Researcher: The target is an MPN domain-containing protein from Chloroflexota.

Target sequence: MTAELILTEDQVREMIAHAQSALPNEACGLLGGRTGRVQAVYPGANAERSPVRYRMDPQEQLRAMDAIELAGRDVVGIFHSHPQGPPVPSPTDLAQAYYPDAVYIILARQGTGEWQIRGYNLSNGQSRKVALRVESASRLANRKRRSD

Starting binder: RRSEFVGIFRQFFRLLRRLKRRARRALRRAGPSSRAEIRKKFRSEMKILLKLLPEIIEEFLKEQQ

Co-folded model of the target and the binder:
């Protein structure tokens, strides 16, 4: 559906912080917003408590979906982490992709390096890259400073 | 003790009703080229919502052991 998904630096940091806090396990969550743009991050608990699999806690997933809807948003993305894997969909990720219109974001960390972030549409056992555009927070901060 | 299971059902059906209302409003405003996309999105939302029910039931059953 979307060739590109826009996020802010703060939203990326929020996903990374959640992934970091879940180590050594995979982290997951939902992204709320509108087509092509993330407006909020909804971290969830991994009910599998596993470093190689994830399943968002169903009560937390329902709460996140409800919160997204109450805010007047859509589920525009799903994210999860690969603590010790590449930033590409696994065979399991492809087999269990139930959101053909949302962007799947994979956060991956190799060793002790930086987190990498990649986006995909996952449908019919196939993956297609989605460009992630990260907007700089400094543009918004500069506008606020000038109004002082 | 408190029935969290009953509360989750209320939340589930409340969300379902809201998603239905949103889809209906969107279709009212839509031109022909966007109606298919709106229907597709609603179907995806329903599929995911319906997938959650068995998982919630299984979580409840595990808690009973």
């Amino acid at each position: 559906m979307t060739a590109e998904l826009i996020l802010t630096e703060d939203q990326v940091r929020e996903m990374i912080a959640h992934a970091q806090s879940a180590l050594p396990n995979e982290a997951c969550g939902l992204l709320g917003g509108r087509t092509g743009r993330v407006q909020a991050v909804y971290p969830g608990a991994n009910a599998e408590r596993s470093p190689v699999r994830y399943r968002m806690d169903p009560q937390e997933q329902l709460r996140a979906m409800d919160a997204i809807e109450l805010a007047g948003r859509d589920v525009v993305g799903i994210f999860h982490s690969h603590p010790q894997g590449p930033p590409v969909p696994s065979p399991t990720d492809l087999a269990q992709a139930y959101y053909p219109d949302a962007v799947y974001i994979i956060l991956a960390r190799q060793g002790t390096g930086e987190w990498q972030i990649r986006g995909y549409n996952l449908s019919n056992g196939q993956s297609r890259k989605v460009a992630l555009r990260v907007e700089s927070a400094s543009r918004l901060a500069n506008r606020k400073r000038r109004s002082d | 003790r408190r029935s969290e299971f009953v509360g989750i059902f209320r939340q589930f059906f409340r969300l379902l009703r809201r998603l239905k209302r949103r889809a209906r409003r969107a279709l009212r405003r839509a031109g022909p080229s966007s109606r298919a996309e709106i229907r597709k999105k609603f179907r995806s939302e329903m599929k995911i919502l319906l997938k959650l029910l068995p998982e919630i039931i299984e979580e409840f059953l595990k808690e009973q052991q």

Modeller: All structures and effects described here come from computational prediction, and real binding may differ.

Researcher: The first trial is I48V/E55D, in the binder's second helix. I48 rests on target M65, Y98 and Y99, while E55 pairs with target R55 and touches P58. How would you characterise the impact on the bound state?

Modeller: It is predicted to be stabilised, so this becomes the working design. V48 keeps target M65 and Y99 but leaves Y98, and D55 keeps both partners. Shorter side chains may let the helix settle more comfortably, though neither edit can be credited separately.

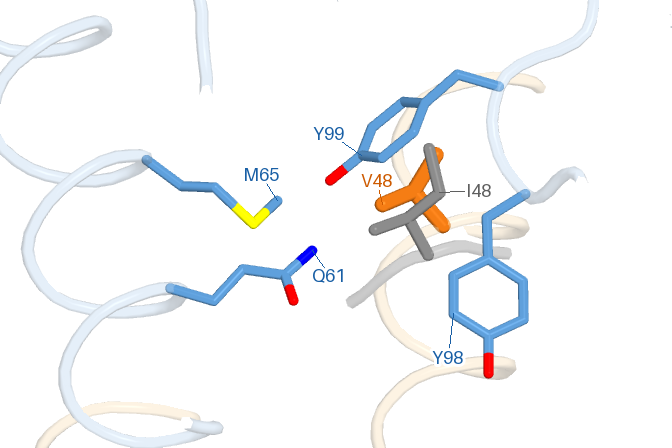
I48V beside target Q61, M65, Y98 and Y99, with the old side chain gray, the new one orange and target residues blue. Throughout, dashed lines are the polar contacts of just the one model drawn; the discussion ignores those that don't recur across predictions.

Researcher: In the binder, L15 on the first helix lies against target M65 and D66, and L52 on the second against Q61. Is L15A/L52M something I'd regret ordering?

Modeller: Probably; predicted binding gets much worse. M52 reaches target P58, Q61 and L62, but A15 only grazes L62. Alanine likely leaves a gap over the target helix that the methionine cannot make up for.

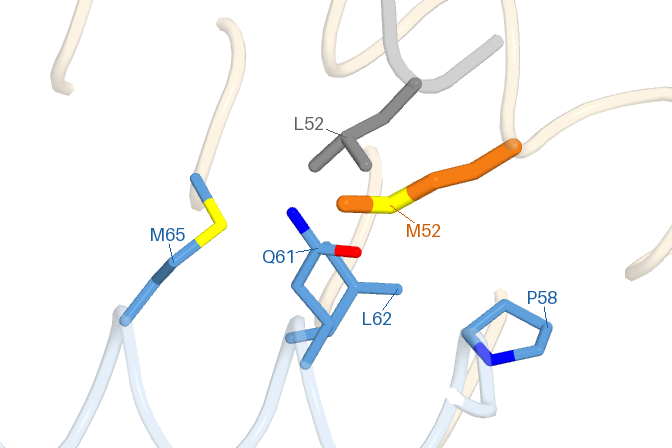
L52M with target P58, Q61, L62 and M65.

Researcher: Binder I8 touches target Q59 and L62. R18 forms a salt bridge with target D66 and leans on E69 and L70. Does I8M/R18E make a better or a worse binder?

Modeller: A worse one, by prediction. M8 keeps the same partners, but E18 loses the bridge and puts a negative charge beside target E69. Repulsion from this acidic stretch is the likelier cause.

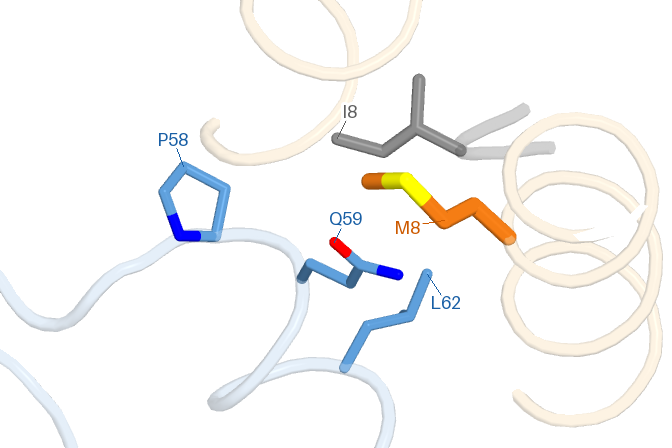
I8M with target P58, Q59 and L62.

Researcher: R18E/D55W changes that same arginine and the aspartate that pairs with target R55 and touches P58. Claim: this variant and the working design bind about equally. True or false?

Modeller: False; the variant is expected to bind worse. E18 again faces target E69, and W55 spreads over target P58, Q59 and L62 without a salt bridge. Binder F12 and I56 also lose target L62. The added surface apparently cannot offset these losses.

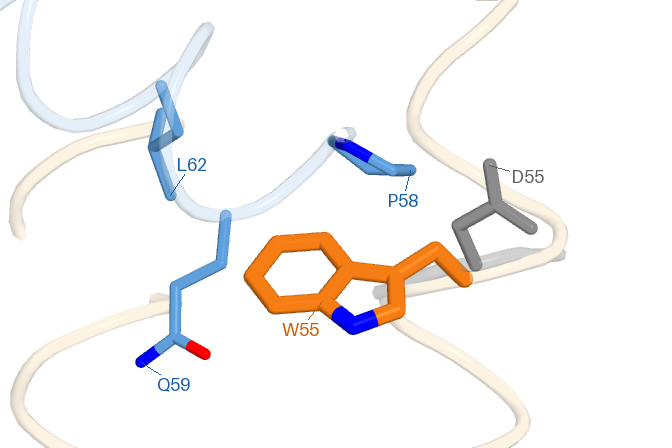
D55W with target P58, Q59 and L62, the old binder laid onto the new pose.

Researcher: Binder L15 meets target M65 and D66, K51 meets Y98, and I56 meets L62. Is binding lost with L15F/K51R/I56M?

Modeller: Predicted binding does decline. F15 adds target E69 and R51 hydrogen-bonds to Y98, while M56 only brushes P58 and L62. The looser fit at 56 might matter, but with these gains the contacts offer no clear explanation.

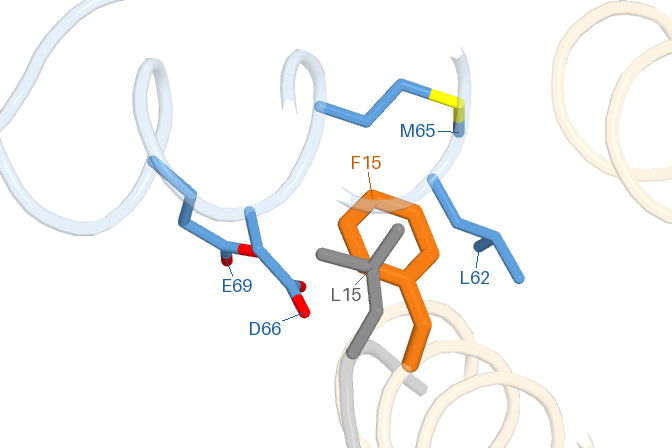
L15F with target L62, M65, D66 and E69.

Researcher: Binder S44 has no steady partner, and V48 sits on target M65 and Y99. What does S44N/V48I do to the bound state?

Modeller: It is destabilised in the model. N44 reaches target P100 and I48 regains Y98, so the contacts don't account for the decline. One possibility is that polar asparagine is a poor match for the proline ring.

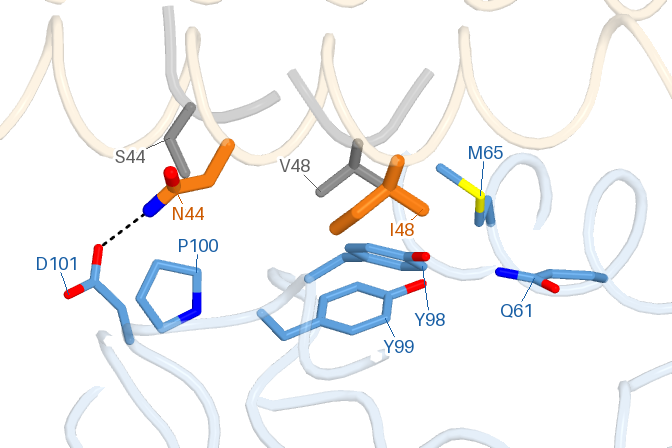
V48I and S44N with target Q61, M65, Y98, Y99, P100 and D101.

Researcher: R18W/V48K/D55Q changes the binder residues bridging to target D66 and R55, and the valine on M65 and Y99. Would I regret ordering it?

Modeller: Probably; expected binding is far worse, and the binder cannot be placed reliably. Removing both salt bridges while putting a charge against a hydrophobic patch is plausibly too much, though I cannot apportion the damage.

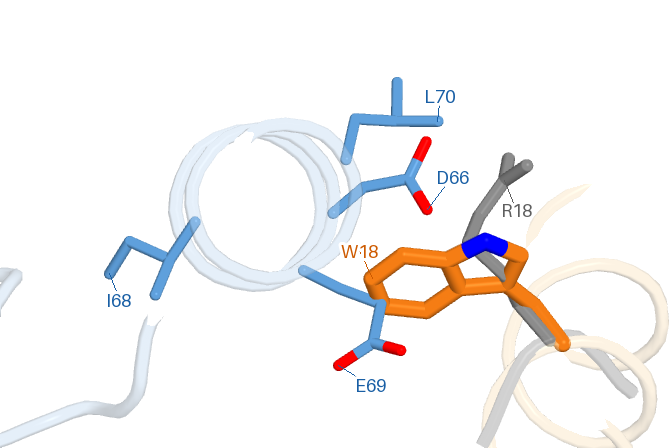
R18W with target D66, I68, E69 and L70, the variant laid onto the earlier design's pose.

Researcher: R18P/L49K/D55E changes those two bridging residues, plus binder L49, which lightly touches target L62 and M65. Better binder or worse?

Modeller: Much worse, the prediction says, with no trustworthy bound arrangement. Proline removes the positive charge and may kink the first helix, while lysine brings charge near nonpolar side chains. Glutamate at 55 was in the starting design, so it is the weakest suspect.

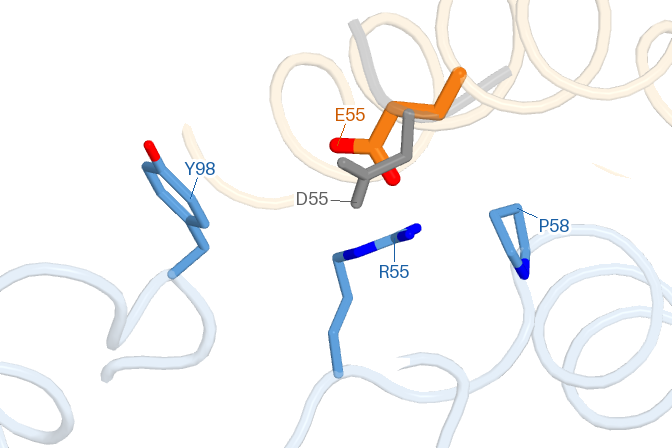
D55E with target R55, P58 and Y98.

Researcher: On the binder's first helix, I8 touches target Q59 and L62, R14 pairs with D66, and R22 pairs with E69. Claim: I8P/R14S/R22D binds about as well as the working design.

Modeller: False; it is predicted to bind far worse. P8 hardly reaches its partners, S14 has no steady contact, and D22 sets its charge against target E69. Lost attraction, new repulsion and a helix-breaking proline could all contribute.

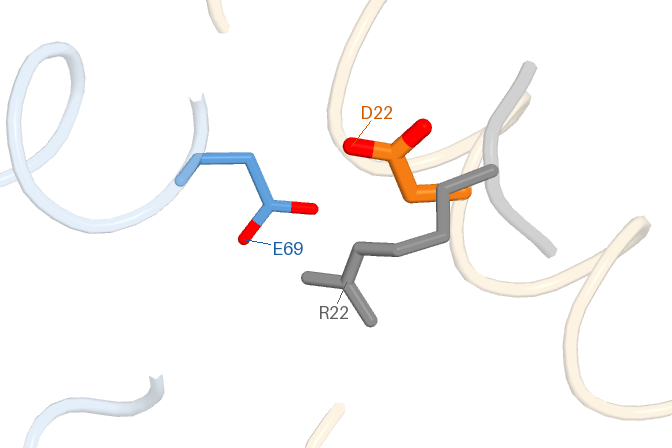
R22D with target E69.

Researcher: Binder F5 has no lasting target contact, and I56 touches target L62. Is binding lost with F5W/I56L?

Modeller: No, the model has it improving, and both edits enter the working design. W5 reaches target Q59, L56 shifts to P58 and Q59, and binder Q11 gains a hydrogen bond to target D66. The pair probably covers this end of the target helix more fully.

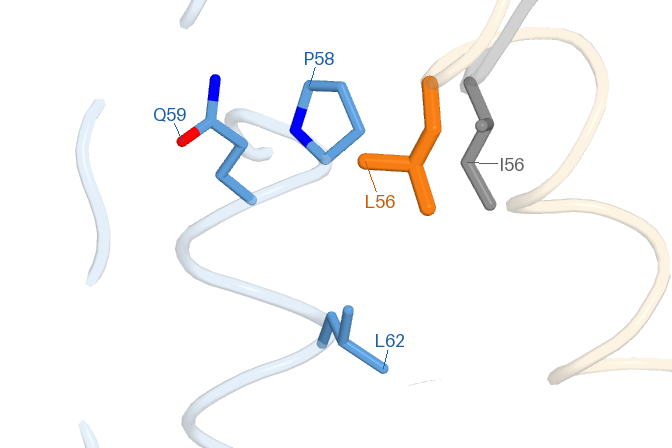
I56L with target P58, Q59 and L62.

Researcher: Binder K40 just brushes target D101, and F42 has no steady partner. How does K40R/F42L affect the bound state?

Modeller: Its predicted stability is essentially unaltered, so the working design stays. R40 forms a salt bridge with target D101, and L42 makes no lasting contact. An exposed bridge may add little, since water competes for both charges.

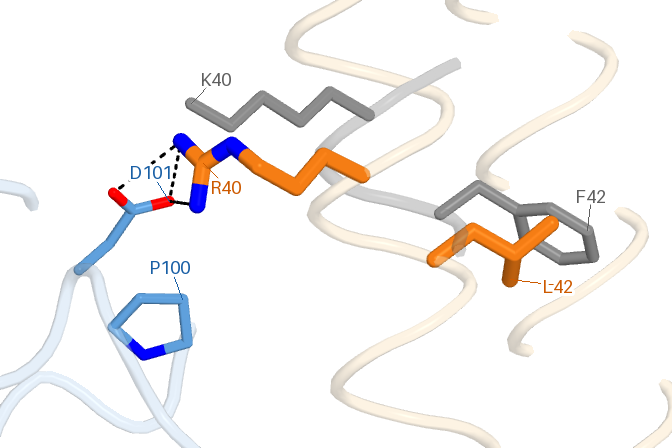
K40R and F42L with target P100 and D101.

Researcher: Binder Q11 touches target L62 and hydrogen-bonds to D66, while E45 sits near the like charge of target D74. Would I regret Q11L/E45N?

Modeller: Not really; expected binding is about unchanged, and neither edit is kept. L11 retains both neighbours without the hydrogen bond, and N45 skims target M65, V75 and Y99. The lost bond and the relieved repulsion may cancel, or both may be minor.

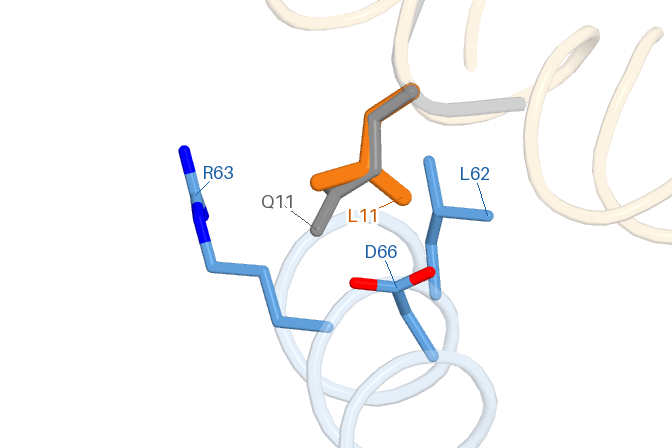
Q11L with target L62, R63 and D66.

Researcher: Binder F12 rests on target L62. Binder E59 lies near target D57, touches P58 and hydrogen-bonds to target Q59. Does F12W/E59Q make a better or a worse binder?

Modeller: Neither; the prediction stays comparable, and the working design stands. W12 still meets target L62, and the new glutamine hydrogen-bonds to target D57 and Q59. Either aromatic ring seems adequate, and the repulsion was perhaps mild.

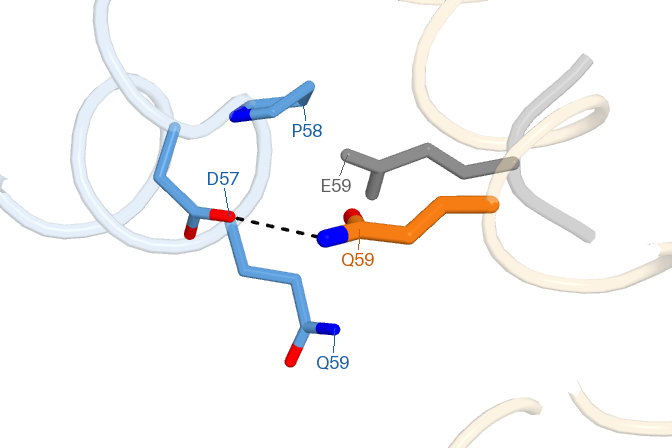
E59Q with target D57, P58 and Q59.

Researcher: Binder E4 has no steady contact, F12 covers target L62, and R22 now bridges to target E69 and D74. Claim: E4Q/F12Q/R22L binds about as well as the working design.

Modeller: False; modelled binding is far worse, and no dependable placement emerges. The variant gives up both a hydrophobic contact and an arginine serving two acids. Either loss could be responsible.

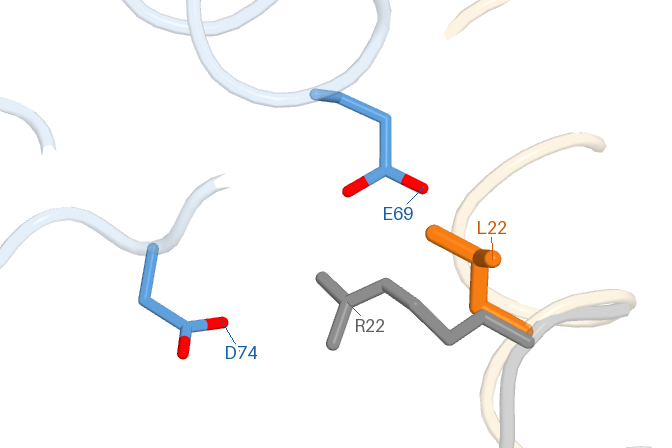
R22L with target E69 and D74, the variant laid onto the earlier design's pose.

Researcher: On the binder's second helix, E37 has no steady partner, K40 grazes target D101, and S44 grazes P100. Is binding lost with E37A/K40R/S44I?

Modeller: No, it is predicted to strengthen, and all three edits join the working design. R40 bridges to target D101, I44 sits against P100, and A37 stays out of contact. Binder R18 also gains a bridge to target E69. K40R brought no gain alongside F42L, so I suspect the nonpolar cover on the proline, or the removal of an acid from a binder facing an acidic surface.

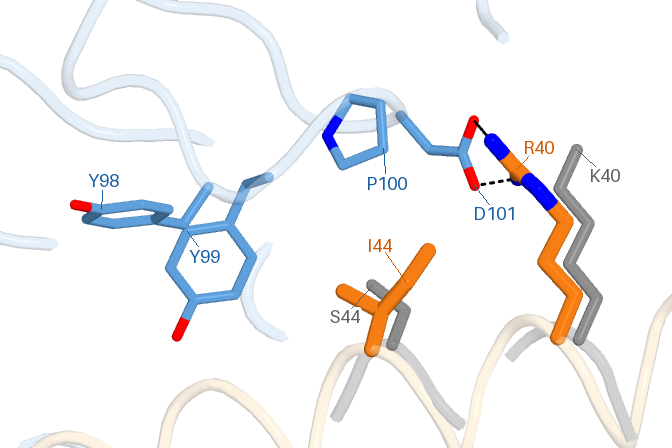
S44I and K40R with target Y98, Y99, P100 and D101.

Researcher: Binder L49 touches target M65, L56 covers P58 and Q59, and binder E59 also meets those two, close to target D57. What is the impact of L49I/L56P/E59L on the bound state?

Modeller: The model has it destabilised. I49 adds target L62, but P56 and L59 have no steady contacts, and binder Q11 and F12 lose target D66 and L62 respectively. Proline probably disrupts this end of the second helix.

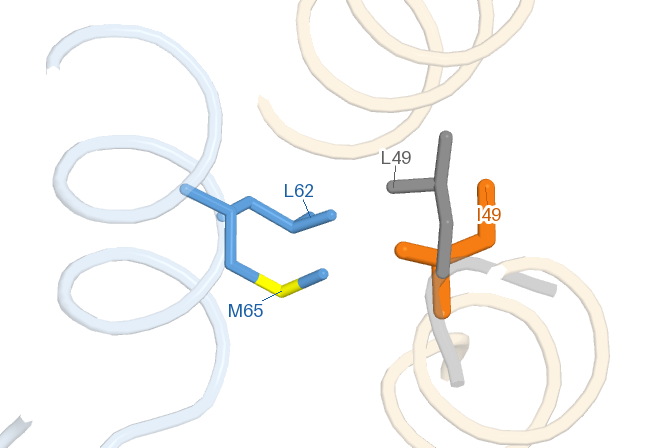
L49I with target L62 and M65.

Researcher: Binder K41 pairs with target D74, V48 touches M65, Y98 and Y99, and E59 still sits by target D57, P58 and Q59. Would I regret K41N/V48F/E59L?

Modeller: Not really; predicted binding is much the same, so nothing is carried forward. N41 hydrogen-bonds to target T35 and D74, and L59 touches target P58 and Q59. F48 reaches target L30, M65, V75, I78, Y99 and A102. There is evidently room for a ring, but losing the K41 bridge and binder I44's contact with target P100 may offset any benefit.

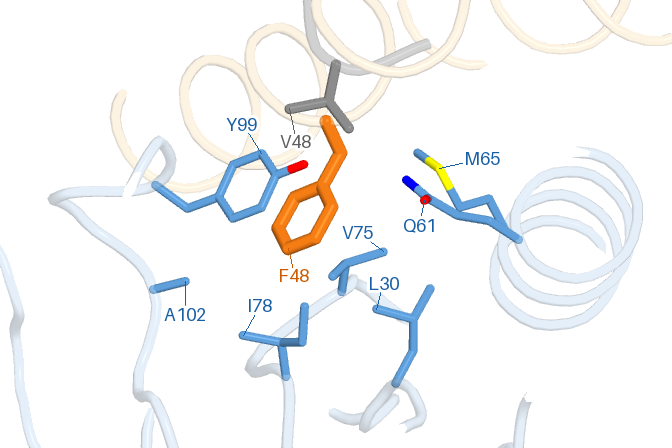
V48F with target L30, Q61, M65, V75, I78, Y99 and A102.

Researcher: Binder R29 has no steady contact, and E59 has the same target neighbours, D57, P58 and Q59. Better or worse with R29K/E59Q?

Modeller: Neither; expected binding is comparable, and the working design stays. K29 remains out of contact, and the glutamine again hydrogen-bonds to target D57 and Q59. This second neutral result suggests that charge at binder position 59 matters little.

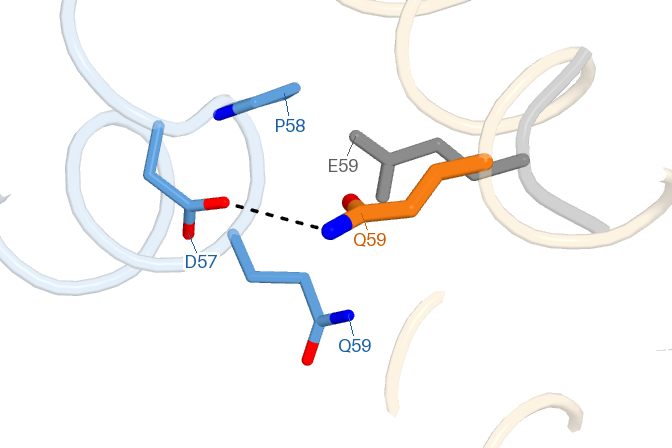
E59Q with target D57, P58 and Q59.

Researcher: Which design comes out best overall?

Modeller: The one carrying F5W/E37A/K40R/S44I/I48V/E55D/I56L. It is predicted to bind far better than the start, with a confidently modelled interface.

Final binder: RRSEWVGIFRQFFRLLRRLKRRARRALRRAGPSSRAAIRRKFRIEMKVLLKLLPDLIEEFLKEQQ

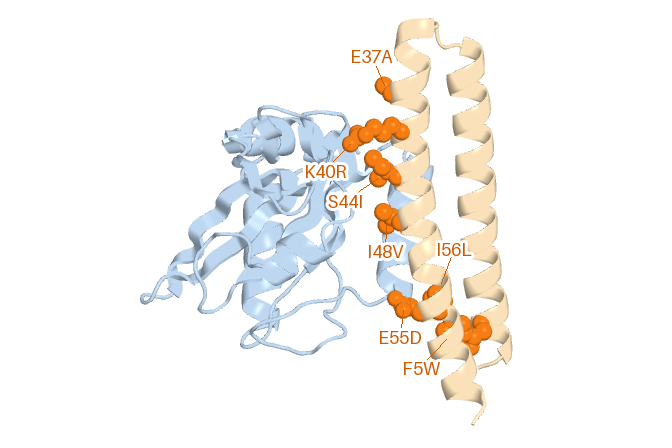
The final complex, with the target pale blue, the binder pale orange and side chains that differ from the start shown as orange spheres.

Researcher: What does this target want from a binder?

Modeller: Edits came in groups, so individual roles are inferred. The predictions favor positive charge facing the target's acids, above all binder R18 by target D66 and E69, and R22 by E69 and D74. Binder K41 and R40 add bridges to target D74 and D101, though these seem less critical.

They also favor nonpolar cover along the target helix: binder W5, I8 and L56 around target P58 and Q59, F12 and L52 on L62, and L15 and L49 on M65. Binder 48 suits a hydrophobic residue by target M65 and Y99, with valine retained and phenylalanine tolerated. Isoleucine suits binder 44 against target P100, and aspartate is retained at binder 55, touching target P58, although its bridge to target R55 is absent from the final model.

The predictions argue against acids at binder 18 or 22, lysine at 48 or 49, alanine at 15 and prolines within either helix. Extra contacts alone are no promise of better predicted binding.